Designing a nanobody against a Pseudoxanthomonas DUF3247 family protein

The site on this DUF3247 family protein from Pseudoxanthomonas posed a problem of mixed chemistry. Nonpolar side chains from a helix and a neighbouring strand lay among arginines and glutamates, so a binder had to cover a greasy patch while accommodating charges of both signs. All structures here, and all gains and losses in binding, were computational estimates rather than measurements.

Target sequence: MNELPERIVESQEEIARLEALCRVLDDQAQVRLRLADGSYVDGVVAVRPSMQTFRLDGREGTNALLRLEPLSGTTPPRYLWLDGVAEVIRLGTA

Starting nanobody: DVQLVESGGGLVQPGGSLRLSCAASGRTSDILSSGWFRQAPGKAREFVVAISVLGTREDAVSLEGRFTISRDNAKNTVYLQINSLRPEDTAVYYCASAFSVSRDKLSDLDRYDYWGQGTLVTVSS

The two are predicted to dock like this:
Amino acid sequence: MNELPERIVESQEEIARLEALCRVLDDQAQVRLRLADGSYVDGVVAVRPSMQTFRLDGREGTNALLRLEPLSGTTPPRYLWLDGVAEVIRLGTA
Amino acid sequence: DVQLVESGGGLVQPGGSLRLSCAASGRTSDILSSGWFRQAPGKAREFVVAISVLGTREDAVSLEGRFTISRDNAKNTVYLQINSLRPEDTAVYYCASAFSVSRDKLSDLDRYDYWGQGTLVTVSS
Repeated sequence: MNELPERIVESQEEIARLEALCRVLDDQAQVRLRLADGSYVDGVVAVRPSMQTFRLDGREGTNALLRLEPLSGTTPPRYLWLDGVAEVIRLGTA
Repeated sequence: DVQLVESGGGLVQPGGSLRLSCAASGRTSDILSSGWFRQAPGKAREFVVAISVLGTREDAVSLEGRFTISRDNAKNTVYLQINSLRPEDTAVYYCASAFSVSRDKLSDLDRYDYWGQGTLVTVSS
């Protein structure tokens, strides 16, 4: 898996948004995510994502990597950077 | 499911202030957005103000900042502070909750999954 993001966030406002996303994406939450390109992905949050510091092109900033397990156990997990998440919908727990 | 119960409505004089409460119970950990709407007699339900767990806030521009939303996460309660009350503020005020949050507008009624029964605010001279 690629552990380096294409983008990092540096402003306090965007950092606070990522922190809040990490709290929203609890362990085992079932979610639907709308991505920046308008597409949707459904899954289960494997582990609550955490903020990490990265250095890109001489700049330092943050992002968070999300591992999303499939709602059914048949497809491989997806890895998504949280800066690219535009909407979170909680699907419930049933 | 989520149950929302508004309280704090009543009769007030123009220029007065009022604080409405919205207590949530049930699946409150799934609530990501909260908002207040209102409906005056003979009119469509309109957006007042909303807030999300991402810290975003949206206010209806026409209300000129007289309406302030706040949240007490420990009590699962959302508040609406209404200042400088005017007769046109007379309406039933509804609390709404959504299991979604986005960078987009919070004012769309279709985003809200659960609604309270409403609390009446009457502003009269």

Residues were numbered sequentially along each chain, without an antibody numbering scheme. At the start, the binder's CDR3 loop ran along a target strand, forming backbone hydrogen bonds from Phe99, Val101 and Arg103 to target Arg90, Val88 and Ala86, respectively. CDR1 and CDR2 reached the target helix. Each design was made from, and compared with, the best so far, called the incumbent.

The first design was Leu54Ala/Thr56Glu, in CDR2. Leu54 had rested against Ala20 and Leu21 of the target helix, while Thr56 had no lasting contact. With these mutations, affinity was predicted to increase, and the design became the incumbent. Ala54 only grazed target Arg17 and Ala20, and Glu56 formed a salt bridge with Arg17. Both charge pairing and reduced bulk could have helped, but this design could not separate them.

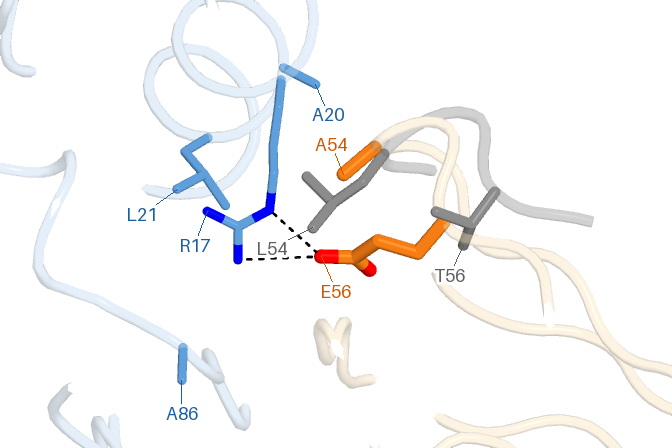
Leu54Ala/Thr56Glu near target Arg17, Ala20, Leu21 and Ala86, with old side chains gray, new ones orange and target residues blue. These views use one predicted model apiece and draw its polar contacts as dashes; the discussion ignores those that don't recur across predictions.

Ser34Thr added a methyl group to a CDR1 residue that made no persistent contact with the target. The variant behaved in the model as a greatly improved binder and became the incumbent. Thr34 also stayed clear of the target, and the only new proximity, binder Arg111 to target Arg34, joined like charges. The contacts did not explain the gain, although threonine might have steadied the binder's own loops.

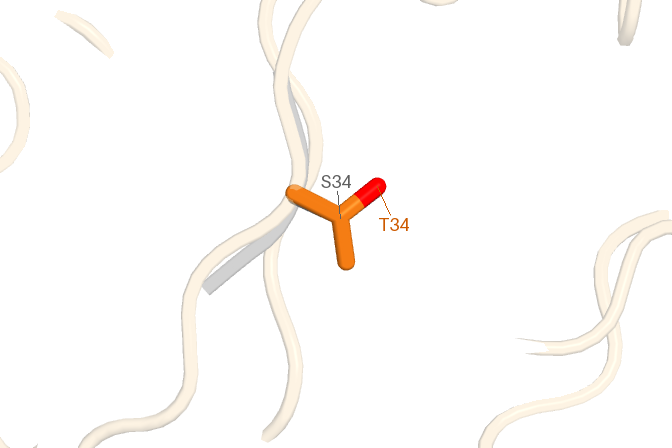
Ser34Thr, with no target residue close enough to draw.

Ser102Ala removed a CDR3 hydroxyl from a residue that hydrogen-bonded to target Arg34 and lay against Glu87. The model suggested that this hindered recognition. Ala102 still touched Glu87, but the hydrogen bond was gone, and binder Lys105 traded its packing against Arg34 for mere like-charge proximity. The hydroxyl probably helped organize this charged corner.

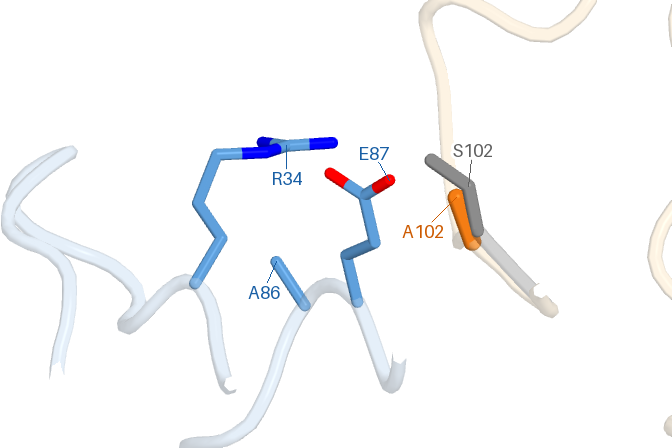
Ser102Ala beside target Arg34, Ala86 and Glu87.

Phe99Gln/Ser102Met changed the same serine along with Phe99, whose backbone bonded to target Arg90. The predicted grip on the target loosened sharply. Gln99 kept the backbone bond, and binder Arg111 gained a hydrogen bond to target Tyr40. Met102 touched Glu87 without bonding to Arg34, while binder Val101 shifted its packing from Val88 to Leu21. Losing the hydroxyl again was a plausible cause, though neither mutation was isolated here.

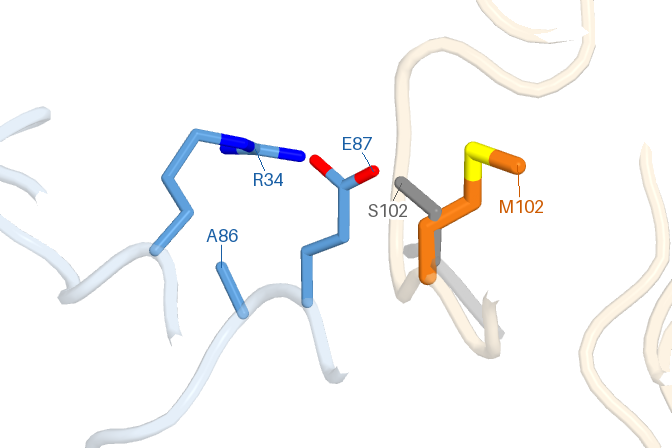
Ser102Met beside target Arg34, Ala86 and Glu87.

Arg111Lys altered a CDR3 residue that lay against target Glu87, formed a salt bridge with it and sat near Arg34. In terms of computed binding, it was a large step backward from the incumbent. Lys111 held no stable contact, and binder Lys105 came off Arg34. Positive charge alone was apparently insufficient without arginine's reach and broad guanidinium group.

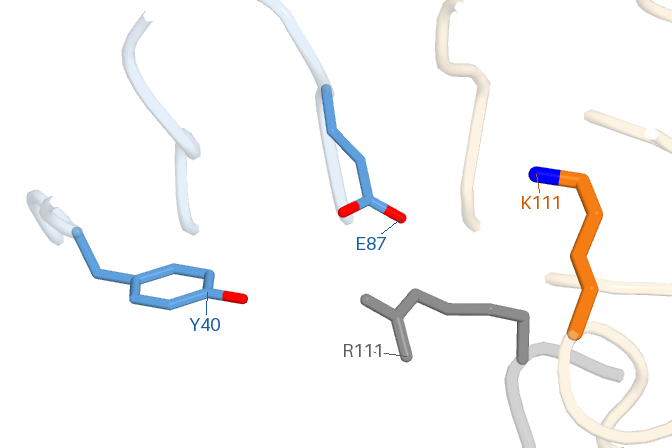
Arg111Lys near target Tyr40 and Glu87.

Phe99Leu/Arg103Ser came next. Phe99 supplied the backbone bond to target Arg90, while Arg103 formed a salt bridge with Glu14, lay against Arg17 and Ala86, and bonded to the Ala86 backbone. For this pair, affinity was expected to fall steeply. Leu99 retained its bond, but Ser103 merely brushed Ala86, and binder Val101 and Lys105 lost packing. Removing the arginine's network seemed the likelier cause, although the leucine could have contributed.

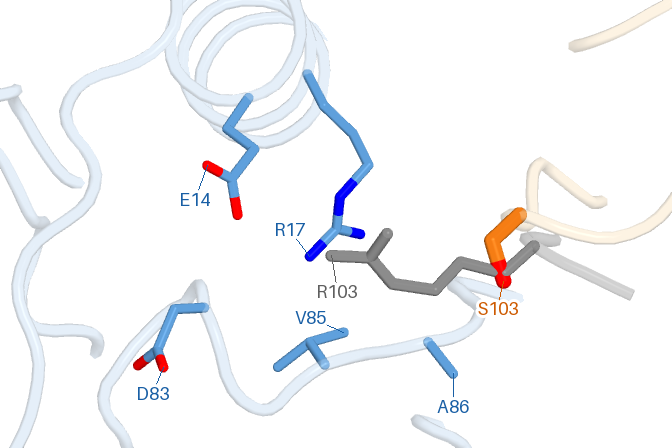
Arg103Ser near target Glu14, Arg17, Asp83, Val85 and Ala86.

Glu56Trp replaced the CDR2 salt-bridge partner of target Arg17 with a large aromatic group. The variant behaved computationally as a severely compromised binder. Trp56 spread over Arg17, Leu21 and Ala86, but the salt bridge vanished, and binder Arg103 lost its contacts with Glu14 and Arg17. The added surface apparently could not repay two lost ion pairs.

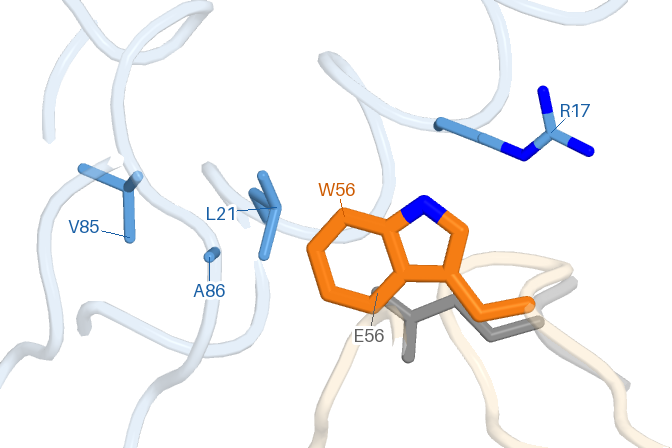
Glu56Trp near target Arg17, Leu21, Val85 and Ala86.

Ser100Pro changed a CDR3 residue that rested on target Ile89. The model suggested that this strongly hindered recognition. No reliable binding arrangement emerged, so new contacts could not be read. Proline restricts the backbone and lacks an amide hydrogen, which may have disrupted the stretch that paired with the target strand.

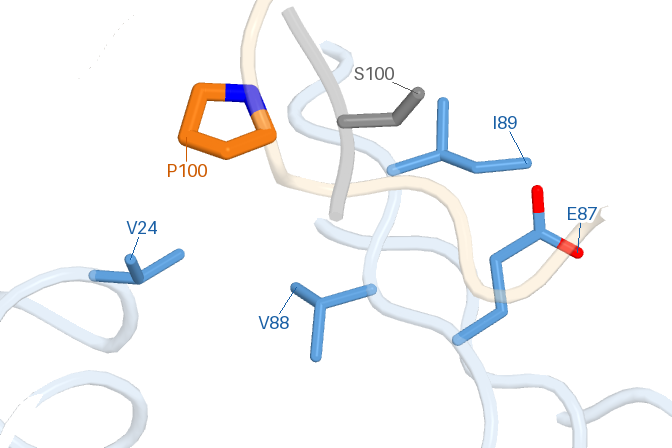
Ser100Pro, overlaid on the incumbent's pose, near target Val24, Glu87, Val88 and Ile89.

Ala54Leu restored the original leucine where alanine had lightly touched target Arg17 and Ala20. The modelled grip loosened greatly. Leu54 regained Ala20 and Leu21, and binder Asp30 met target Arg90, but CDR3 lost the packing of Val101 on Val88, the packing of Lys105 on Arg34 and the Ser102 hydrogen bond. Bulk against the helix probably kept CDR3 from seating properly, which argued that the alanine was useful in its own right.

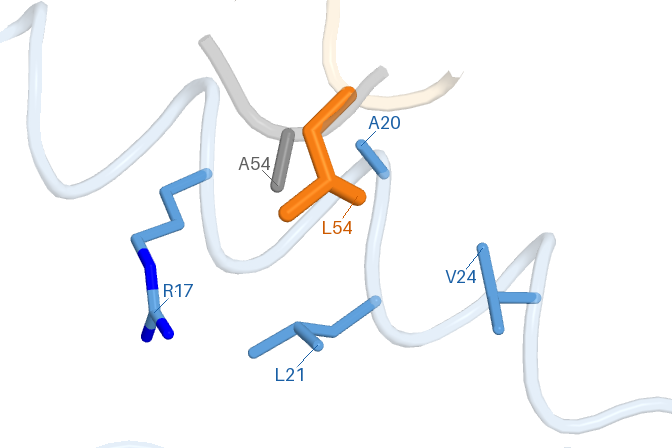
Ala54Leu facing target Arg17, Ala20, Leu21 and Val24.

Leu32Met lengthened a CDR1 side chain that lay against target Val24. For predicted binding, this was a major setback. Met32 reached both Val24 and Arg90, and binder Ser100 gained a hydrogen bond to Glu87, yet the same three CDR3 contacts disappeared as with Ala54Leu. The compact, branched leucine seemed more compatible with the placement of CDR3.

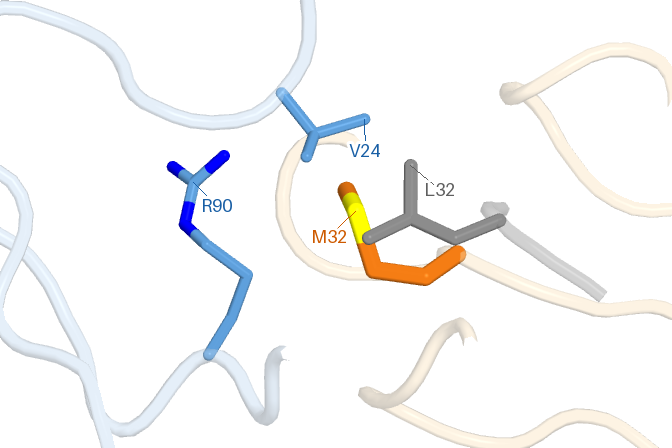
Leu32Met beside target Val24 and Arg90.

Asp104Ala/Arg111Ile removed two CDR3 charges, which had formed salt bridges with target Arg34 and Glu87, respectively. With both mutations, affinity was predicted to drop greatly. The model could not place the binder with confidence. Nonpolar groups probably left those target charges without partners, but the cost of changing Asp104 alone remained unknown.

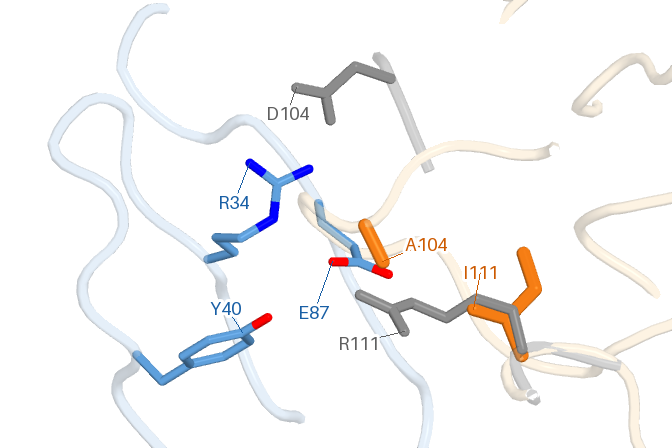
Asp104Ala/Arg111Ile, overlaid on the incumbent's pose, near target Arg34, Tyr40 and Glu87.

Glu56Val put a short, branched side chain in place of the partner of target Arg17. The variant behaved in the calculations as a much weaker binder. Val56 only skimmed Ala20, binder Leu32 moved from Val24 to Val88, and Val101 and Ser102 lost their side-chain holds on Val88 and Arg34. As with tryptophan, the missing carboxylate was the likely problem.

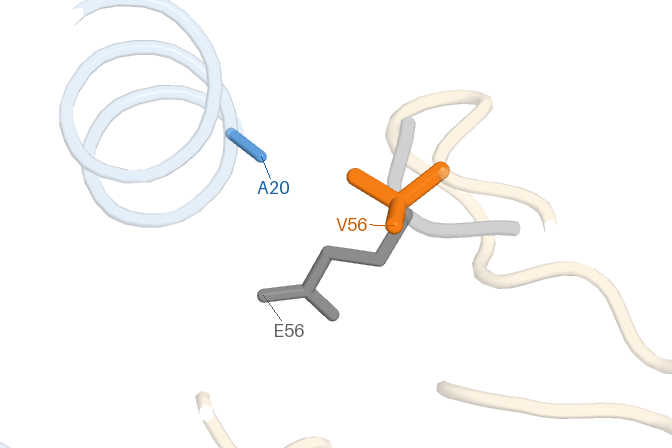
Glu56Val near target Ala20, with the incumbent overlaid on the new pose.

Ser102Tyr kept a hydroxyl but mounted it on a ring, where serine had bonded to target Arg34 and touched Glu87. The model suggested that recognition was badly impaired. It offered no trustworthy pose. Taken with alanine and methionine, this implied that the position needed a hydroxyl close to the backbone.

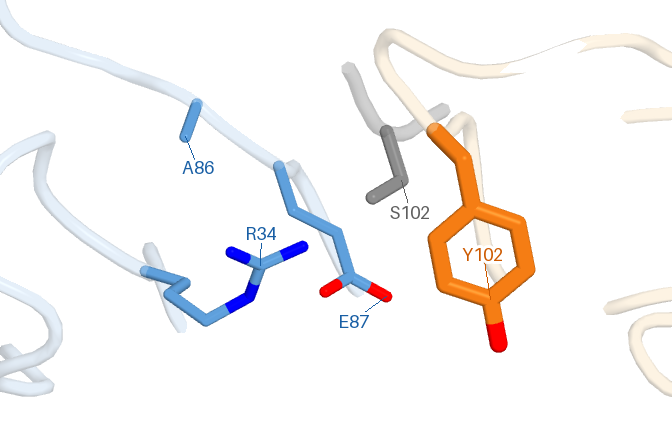
Ser102Tyr near target Arg34, Ala86 and Glu87.

Val101Ile added one carbon to a CDR3 residue that met target Val88 through both side chain and backbone. The computed grip loosened considerably. Ile101 kept both interactions and also reached Leu21, so the contacts did not account for the loss. The space between helix and strand may simply have been too tight.

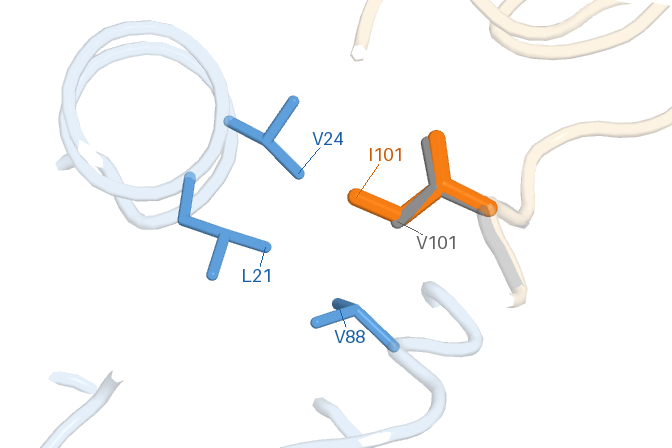
Val101Ile among target Leu21, Val24 and Val88.

Ala54Leu/Glu56Thr returned CDR2 to its starting sequence while retaining Thr34. Ala54 had grazed the target helix, and Glu56 had paired with Arg17. In predicted binding, the design fell far behind the incumbent. Leu54 again met Ala20 and Leu21, Thr56 found no regular partner, and binder Val101 and Lys105 lost packing. The CDR2 mutations therefore appeared to matter even with Thr34 present.

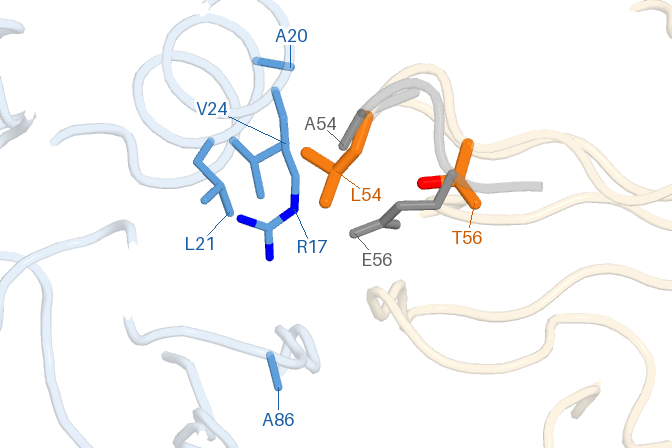
Ala54Leu/Glu56Thr near target Arg17, Ala20, Leu21, Val24 and Ala86.

Val101Tyr placed an aromatic ring where valine had nestled against target Val88 and bonded to its backbone. With this mutation, affinity was expected to decrease sharply. Tyr101 kept the backbone bond but lay against Arg17 and Leu21, and the binder shifted. Glu56 lost target Arg17, Phe99 lost Arg90 and Ser100 lost Ile89. Like isoleucine, tyrosine seemed to exceed the available room.

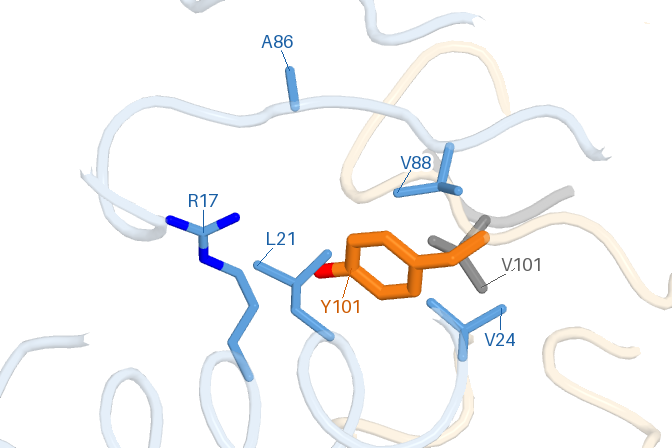
Val101Tyr among target Arg17, Leu21, Val24, Ala86 and Val88.

Glu56Leu exchanged the carboxylate paired with target Arg17 for a nonpolar group of similar size. The variant was predicted to be a far poorer binder. Leu56 lay against Arg17, and binder Arg103 gained a hydrogen bond to the target Asp83 backbone, but Val101 and Lys105 lost packing. Three uncharged replacements of different sizes now pointed to charge as the important property.

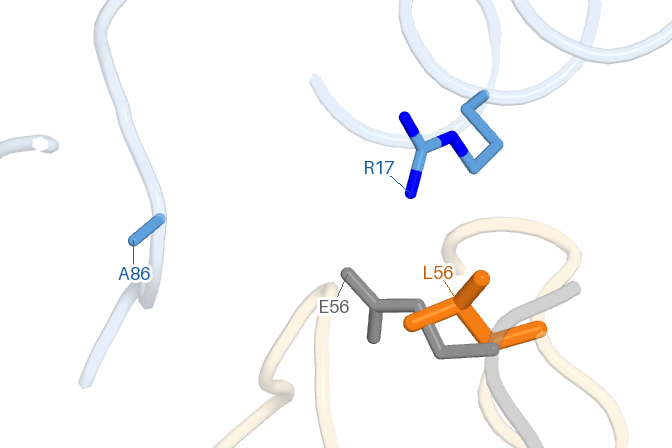
Glu56Leu beside target Arg17 and Ala86.

Phe99Gln, this time alone, changed the residue whose backbone bonded to target Arg90. The model suggested that it enhanced recognition, and it became the incumbent. Gln99 preserved that bond, and binder Arg111 gained the hydrogen bond to target Tyr40 also seen with Phe99Gln/Ser102Met. Glutamine may have helped indirectly by letting Arg111 settle, and the earlier pair's loss now seemed attributable to Met102.

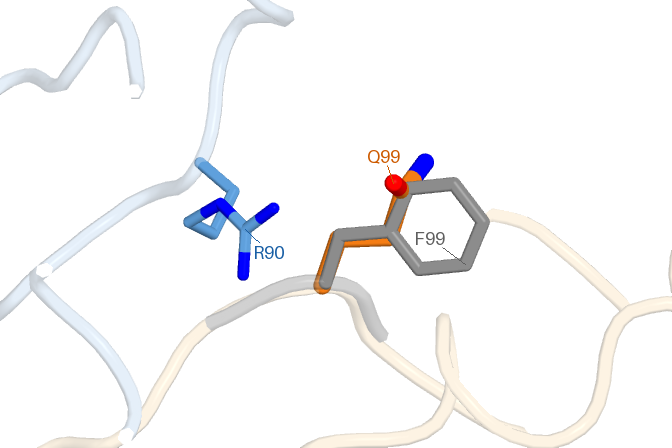
Phe99Gln beside target Arg90.

The best design overall carried Ser34Thr/Leu54Ala/Thr56Glu/Phe99Gln. It was predicted to bind far better than the starting nanobody, with a confidently modelled interface.

Final nanobody: DVQLVESGGGLVQPGGSLRLSCAASGRTSDILSTGWFRQAPGKAREFVVAISVAGEREDAVSLEGRFTISRDNAKNTVYLQINSLRPEDTAVYYCASAQSVSRDKLSDLDRYDYWGQGTLVTVSS

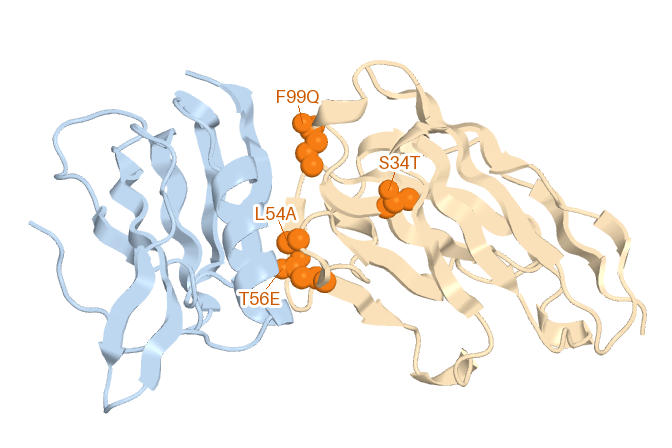
The final complex, with the target pale blue, the binder pale orange and side chains differing from the start shown as orange spheres.

The predictions favored a binder whose CDR3 backbone paired with target Ala86, Val88 and Arg90, with a compact valine at binder position 101 and a short hydroxyl at 102 for target Arg34. Around that core, they favored matched charges: binder Glu56 with target Arg17, Arg103 with Glu14, Asp104 with Arg34, and Arg111 with Glu87 plus a hydrogen bond to Tyr40. Support for Arg103 and Asp104 was less direct, since neither was changed alone. Facing the helix, the binder did best with leucine at 32 and a small alanine at 54, while Thr34 and Gln99 seemed to help indirectly.

The predictions disfavored proline at binder position 100, extra bulk at 54, 101 or 102, methionine at 32, uncharged residues at 56 and even lysine at 111. Added nonpolar contact repeatedly accompanied weaker modelled binding, so this site appeared to reward a close-fitting CDR3 and well-placed charges over larger hydrophobic side chains.